Designing a minibinder for a Sel1 repeat protein

The target is a Sel1 repeat family protein from Acidithiobacillus, possibly just one domain of it. Its site is mostly helical, mixing aromatic, aliphatic and charged side chains.

Target sequence: MDLSKNSSTYISTQTAALLAGKSVRTINNWLESGSISGKRVHAERGPGGLMWEIDLASMTAYIPMDMADACVQEIVRAEAGDADGMNNVGTYFYAANACKIAAVWFEAAAKKGHADAMEWLSICHLNGIGVEKNHALGIQWLGKAAALGHSVAKAKLRALGFEL

Starting binder, 79 residues: MTEKEKKAEKELDELLTEFFKEHGIDIPIASRTRLTLVMAEGVLTADELREAKKHLLVDIPDDIIDELAEKVHEWREKQ

Here is the predicted structure of the unmutated complex.
């Protein structure tokens, strides 16, 4: 029995867009058409948007991976701004071969200083996975991860002939 | 990624899948994917792999990690 169905998971339009690999405009269109479900909370008007809370379960058909409860937990962490959650969501997309979306999630985590995500981004850029291949940028991300003490990144740089 | 690298990654992912099944470990796909990529690079010692497991979503005993490293080493020597 899935105990998670005793409560709904709600996410922002920004998170929904990242999960679906779509624009916020597309998410808003889906809400308007009833293709996904949400609730309005304290709508604040200013440049940048609507205050929707989207029922995650209502949009599973638009998310290019199968979401287990463990993945949902990482999405909730990412929604709260947790860089570990952002990185882990990226790994679920990578495993599902949704590599463009995975790279976006890794970049979000890396911009928050997440060393493991920086190492993932190095893989993406060095190999052209989800992004255009860029060896220099890949090495730059690998160096940033190693500077933060990331053991795998340090080992990879050592194998390339760097003295760490 | 080259076709050779894609093939090696797939083979290693299958090896890890069977390894964890044999040991009765229900490894999350994200953790298996991480291990596949780390081990596909072939640059880590067993000690370094033990340190790298801190990046996994599941706690795997050190002796199981050591056994995996040996199995991956054997696979790599046949590549």
């Amino acid at each position: 029995m899935d105990l998670s169905k005793n409560s709904s998971t709600y996410i922002s339009t920004q998170t929904a867009a990242l999960l679906a690999g779509k624009s916020v405009r597309t998410i808003n269109n889906w809400l308007e058409s009833g293709s996904i479900s949400g609730k309005r909370v304290h709508a604040e008007r200013g440049p940048g948007g609507l205050m929707w809370e989207i029922d995650l379960a209502s949009m599973t058909a638009y998310i290019p991976m199968d979401m287990a409860d463990a993945c949902v937990q990482e999405i909730v962490r990412a929604e709260a701004g947790d860089a570990d959650g952002m990185n882990n969501v990226g790994t679920y997309f990578y495993a599902a071969n949704a590599c463009k979306i995975a790279a976006v999630w890794f970049e979000a985590a890396a911009k928050k200083g997440h060393a493991d995500a920086m190492e993932w981004l190095s893989i993406c850029h060095l190999n052209g996975i989800g992004v255009e291949k860029n060896h220099a940028l890949g090495i730059q991300w690998l160096g940033k991860a190693a500077a933060l003490g990331h053991s795998v990144a340090k080992a990879k740089l050592r194998a390339l002939g760097f003295e760490l | 990624m080259t076709e050779k690298e894609k093939k090696a990654e797939k083979e290693l992912d299958e090896l890890l899948t069977e390894f964890f099944k044999e040991h009765g470990i229900d490894i999350p796909i994200a953790s298996r994917t991480r291990l596949t990529l780390v081990m596909a690079e072939g640059v880590l010692t067993a000690d370094e792999l033990r340190e790298a497991k801190k990046h996994l979503l599941v706690d795997i005993p050190d002796d199981i990690i050591d056994e995996l490293a040996e199995k991956v080493h054997e696979w790599r020597e046949k590549q």

The binder lays its second helix across the target's Y92, Y94 and W120, while its third helix and loops reach toward the region from H150 to A159. Every structure here is a computer model, and every effect on binding is predicted from such models, not measured. Each variant is made from the baseline, the best design so far, and all mutations are in the binder.

1. Problem: How does E48Y change predicted affinity for the target? Solution: It probably lowers it. E48, in the third helix, forms a salt bridge with the target's R158. Tyrosine gives up that charge and adds a bulky ring, either of which might matter, but the variant cannot be placed reliably.

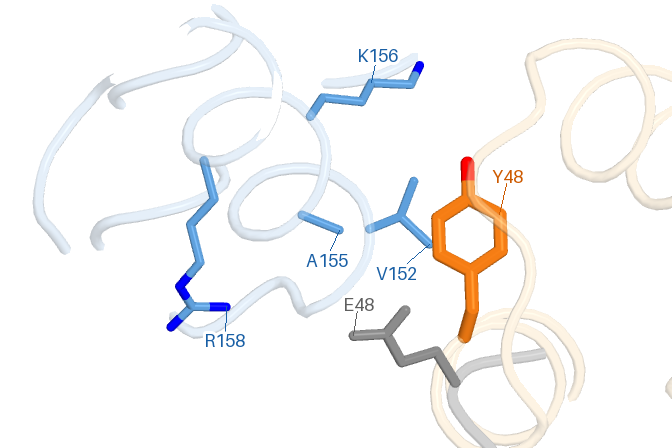
E48Y near the target's K156 and R158, with the old side chain gray, the new one orange and target residues blue. Throughout, dashed lines are the polar contacts of just the one model drawn; only those that persist from model to model count as bonds in the text.

2. Problem: Compare T33W with the baseline: which is predicted to bind more tightly? Solution: The baseline. T33, in the second helix, rests against the target's Y94. The variant's pose is uncertain, but tryptophan may simply be too large for the space threonine fills.

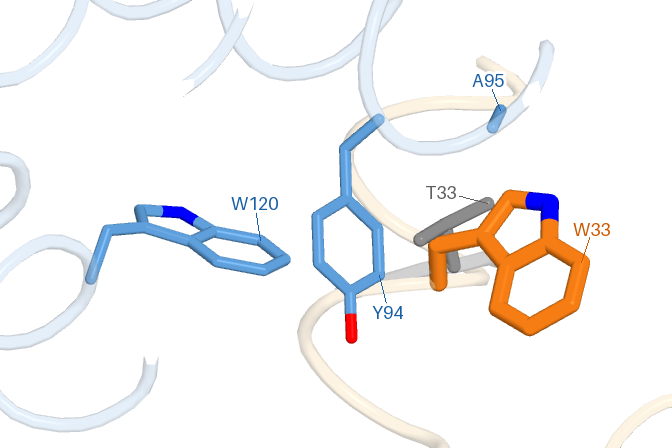
T33W beside the target's Y94, A95 and W120.

3. Problem: Does E51P compromise predicted binding? Solution: No, it roughly matches the baseline, which stays. E51, in the third helix, only grazes the target's S151, so there may be little to lose. Proline can disturb a helix, though, and this variant's placement is doubtful.

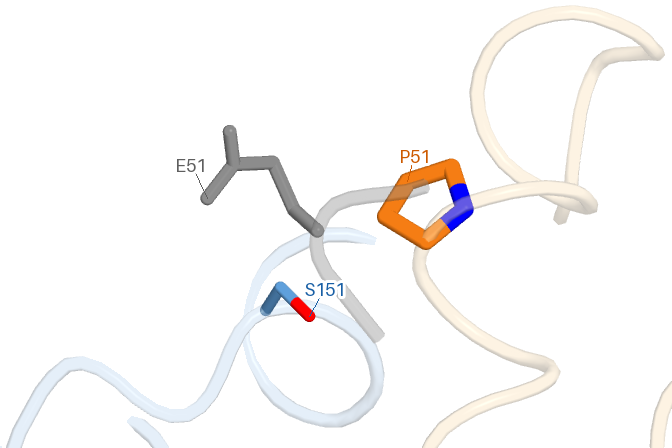
E51P near the target's S151.

4. Problem: What do E41Q and L44W together do to predicted affinity? Solution: They probably lower it. E41, in the second helix, lies against the target's K156, while loop residue L44 brushes its V152 and A155. Lost charge or added bulk could be responsible, and no dependable pose emerges to help decide.

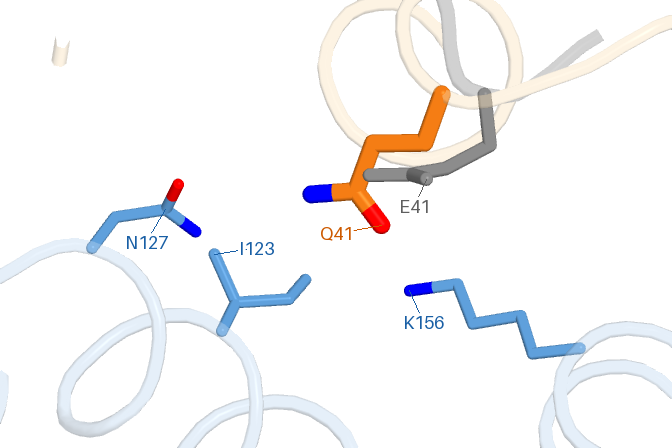
E41Q, overlaid on the earlier pose, with the target's I123, N127 and K156.

5. Problem: Which should bind more tightly in the models, the R34I and E48I variant or the baseline? Solution: The baseline. R34, in the second helix, forms salt bridges with the target's D116 and E119, leans on its W120 and hydrogen-bonds to its H150. Isoleucine can make no such polar bonds, here or at 48. The pose is unresolved, and neither mutation can be blamed alone.

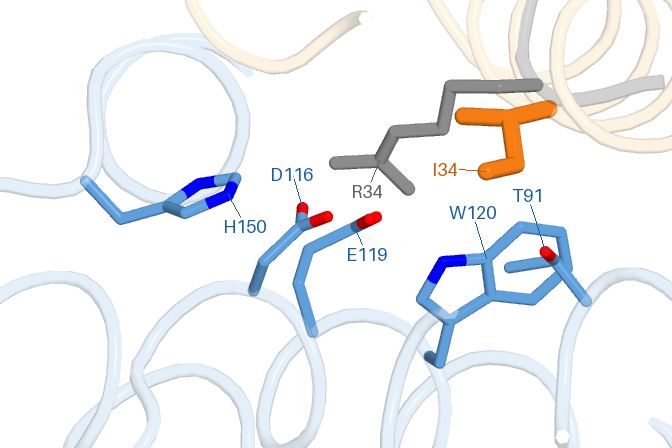
R34I, overlaid on the earlier pose, with the target's D116, E119, W120 and H150.

6. Problem: Does V43A compromise predicted binding? Solution: Yes. V43, in a loop, nestles against the target's K156 and A159. Alanine presumably offers too little nonpolar surface to replace it, though the models do not settle on a pose.

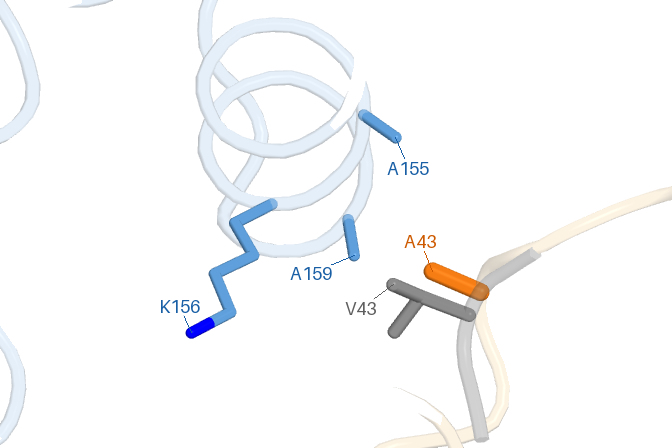
V43A beside the target's A155, K156 and A159.

7. Problem: How do L37M and E48P change predicted affinity? Solution: They probably leave it unchanged, so neither is kept. In the second helix, M37 touches the target's Y94 and W120, as leucine does. P48 trades the salt bridge for glancing contact with the target's S151 and V152. The binder's E51 settles against that serine, while R34 loses its hydrogen bond to the target's H150. The salt bridge at 48 thus seems dispensable, at least in this combination.

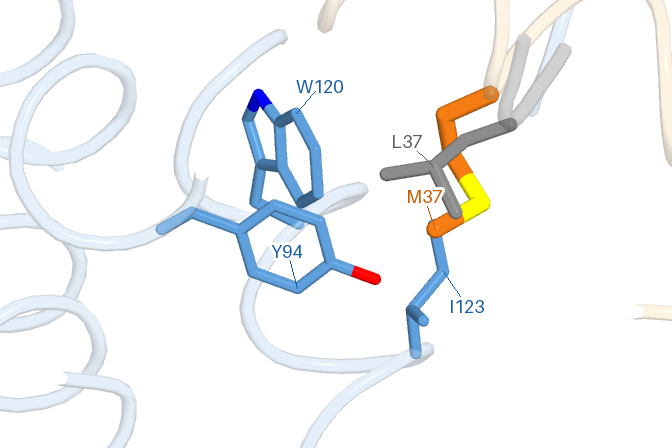
L37M against the target's Y94, W120 and I123.

8. Problem: Compare the E9K and E41R variant with the baseline: which has the higher predicted affinity? Solution: The baseline. E9, in the first helix, just reaches the target's Y94, and E41 adjoins its K156. Arginine could repel that lysine, but two charges reverse at once and the variant's position is unclear.

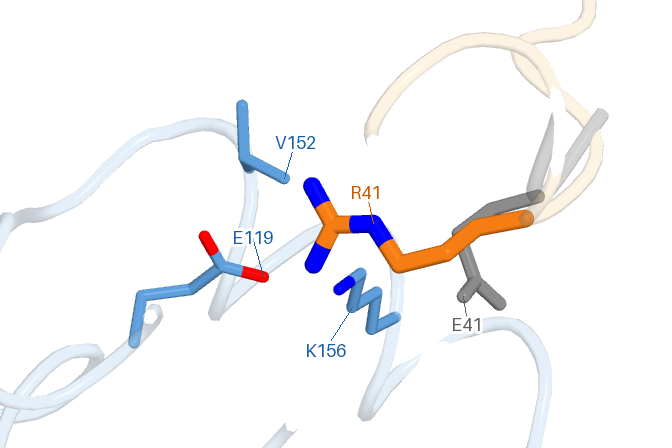
E41R, overlaid on the earlier pose, with the target's E119, V152 and K156.

9. Problem: Does L37V compromise predicted binding? Solution: No, it is a large improvement and becomes the baseline. Valine keeps leucine's contacts with the target's Y94 and W120. The binder's E9 now rests on that tyrosine too, while I29 and V43 leave the target's A95 and A159, respectively. The shorter side chain may let the helix seat better against the rings, though the contacts hardly explain so large a gain.

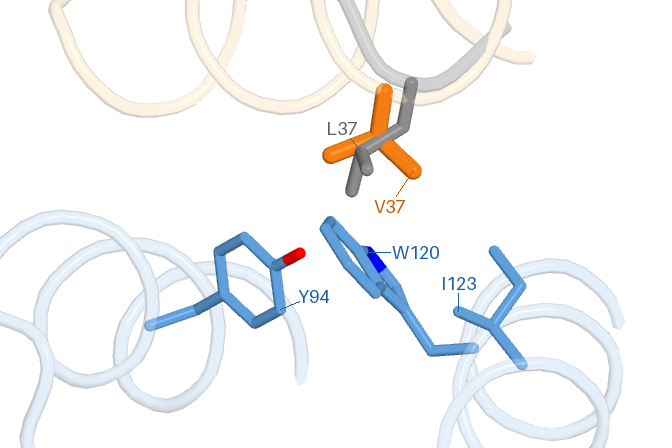
L37V against the target's Y94, W120 and I123.

10. Problem: What happens to predicted affinity with E41M and H55N? Solution: It probably falls sharply. In this baseline, E41 forms a salt bridge with the target's K156 and touches its I123, despite the like charge of its E119 nearby. H55, in the third helix, meets the target's H150 and hydrogen-bonds to its S151. The variant, which has no trustworthy pose, removes both a charge and a ring, and either loss could matter.

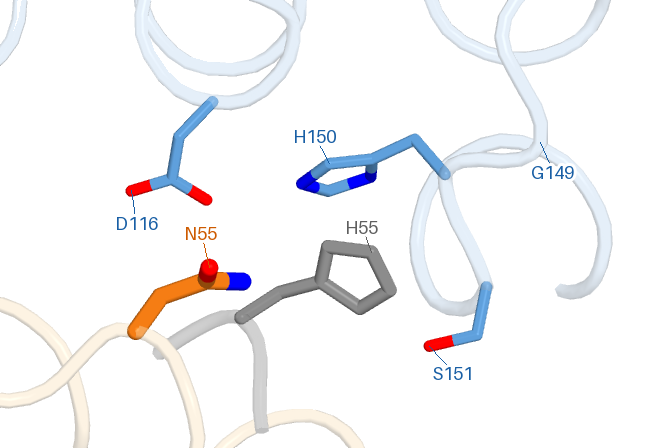
H55N near the target's G149, H150 and S151.

11. Problem: Which is expected to bind more tightly, A30H or the baseline? Solution: The A30H variant, by a wide margin, and it is carried forward. A30, in the second helix, touches the target's T91 and Y92. Histidine keeps both, reaches the target's E74 and N88, and hydrogen-bonds to the latter. It apparently fills unused space while supplying a polar partner. Elsewhere, the binder's V38 gains the target's V152, and L44 leaves the target's A155.

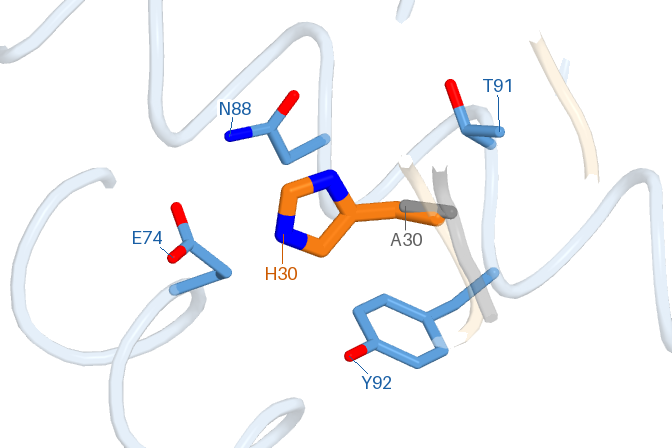
A30H among the target's E74, N88, T91 and Y92.

12. Problem: Does V43D compromise predicted binding? Solution: Yes, severely. Valine lies against the target's K156, but aspartate holds no lasting contact, despite the opposite charge. The binder's L44 also loses the target's V152, and new contacts from E41 and H55 evidently do not compensate. Together with V43A, this suggests a need for some nonpolar bulk here.

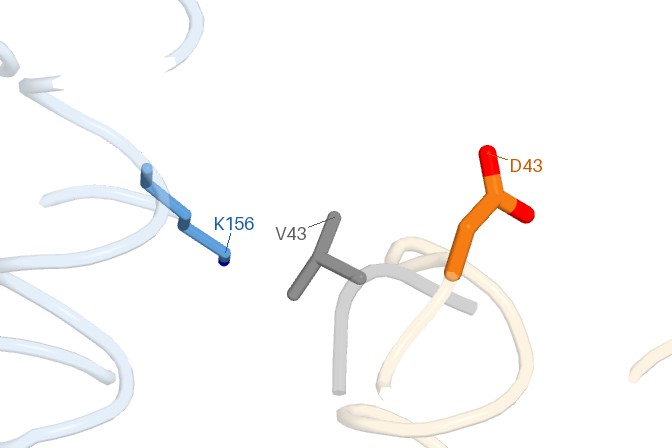
V43D near the target's K156.

13. Problem: How do H30A and R34L change predicted affinity? Solution: They probably lower it greatly. Alanine undoes the histidine's reach and its hydrogen bond to the target's N88, while leucine cannot pair with the target's D116 and E119. No reliable pose results. Since A30H is a gain by itself, its reversal likely contributes, but the share due to R34L is unknown.

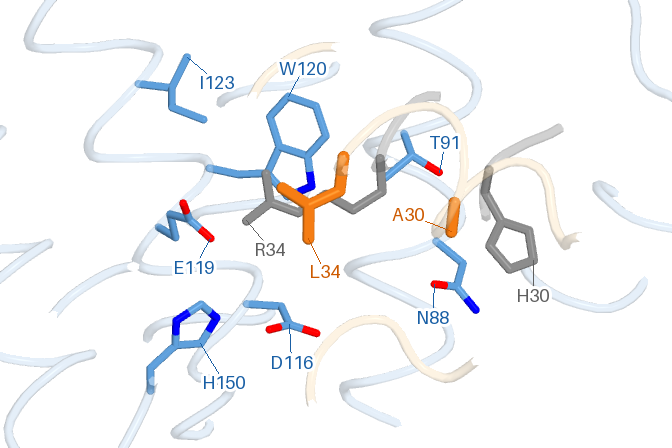
H30A and R34L with the target's N88, T91, D116, E119 and W120.

14. Problem: Compare I29F with the baseline: which do the models expect to bind more tightly? Solution: The baseline. I29, in the second helix, contacts the target's Y92. Phenylalanine adds the target's A95, but the binder's T33 loses both that alanine and the target's Y94. The ring may push this stretch of helix out of place, at a cost that gains at the binder's R34, E41 and L44 do not repay.

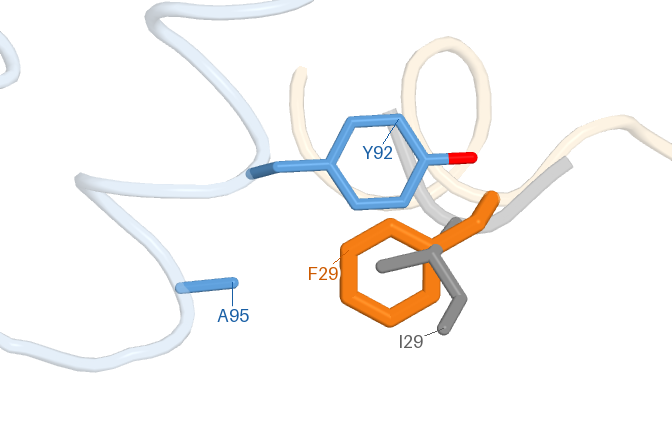
I29F beside the target's Y92 and A95.

15. Problem: Do L56N and L57I compromise predicted binding? Solution: No, they improve it, and both join the baseline. In this loop, L56 skims the target's D116, H150 and V152, while L57 by now has no stable partner. Afterward, N56 lets go and I57 sits against the target's H150 and V152. The binder's V43 also gains that valine, as V38 and L44 leave it. The loop may fit better this way, but neither mutation is tested alone.

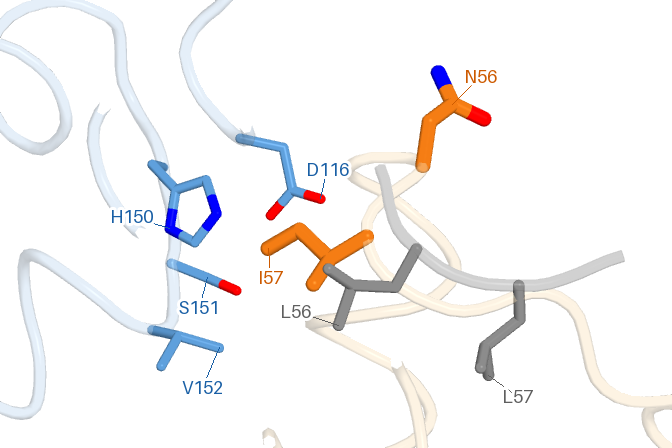
L56N and L57I near the target's D116, H150 and V152, with the old binder overlaid on the new pose.

16. Problem: How does A52D change predicted affinity? Solution: It probably lowers it a great deal. A52, in the third helix, lightly contacts the target's S151 and V152. Aspartate hydrogen-bonds to the serine, but the binder's I57 loses the target's V152, E41 loses the target's I123, and M1 loses its backbone hydrogen bond to the target's N127. Although V38, V43 and L44 gain contacts, a charge in this spot seems to unsettle the wider interface.

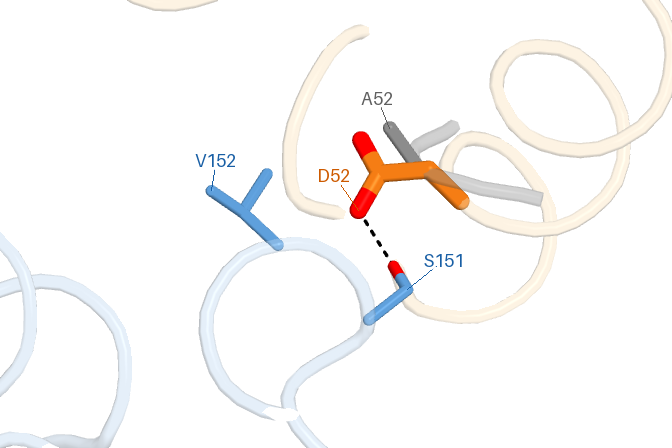
A52D beside the target's S151 and V152.

17. Problem: Which is predicted to bind more tightly, R34E or the baseline? Solution: The baseline, by far. Arginine pairs with the target's D116 and E119 and lies along its W120. Glutamate would face those acids with a like charge. Its pose is uncertain, but lost attraction fits all three replacements tried here, and repulsion probably adds to this one.

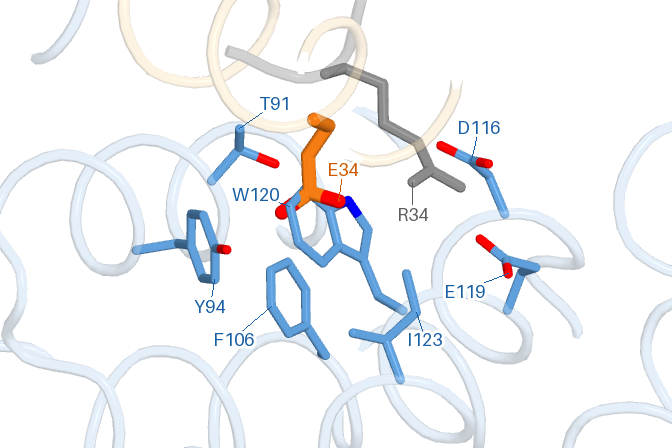
R34E, overlaid on the earlier pose, with the target's D116, E119 and W120.

The best design carries A30H, L37V, L56N and L57I. Its predicted binding is far better than the starting design's, and its interface is modelled with confidence.

Final sequence: MTEKEKKAEKELDELLTEFFKEHGIDIPIHSRTRLTVVMAEGVLTADELREAKKHNIVDIPDDIIDELAEKVHEWREKQ

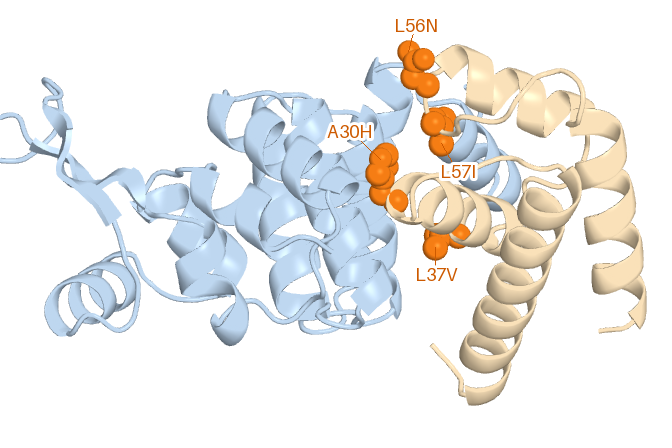
The final complex, with the target pale blue, the binder pale orange and the mutated side chains as orange spheres.

What does this target want? The predictions favor a second helix with arginine at 34 for the target's D116 and E119, histidine at 30 for its N88, T91 and Y92, and compact valine at 37 for its Y94 and W120. Isoleucine at 29 and threonine at 33 complete this face.

Around that core, they favor nonpolar contact with the target's V152 from valine at 43 and isoleucine at 57, the latter tested only alongside N56. The binder's E41 pairs with the target's K156, H55 hydrogen-bonds to the target's G149 backbone, and E9 and M1 hold the target's Y94 and N127, respectively, though none of these four is tested alone.

The predictions disfavor large rings at 29, 33 and 48, acids at 34, 43 and 52, and shrinking 43 to alanine. A new contact appears to help only when the rest of the interface can accommodate it.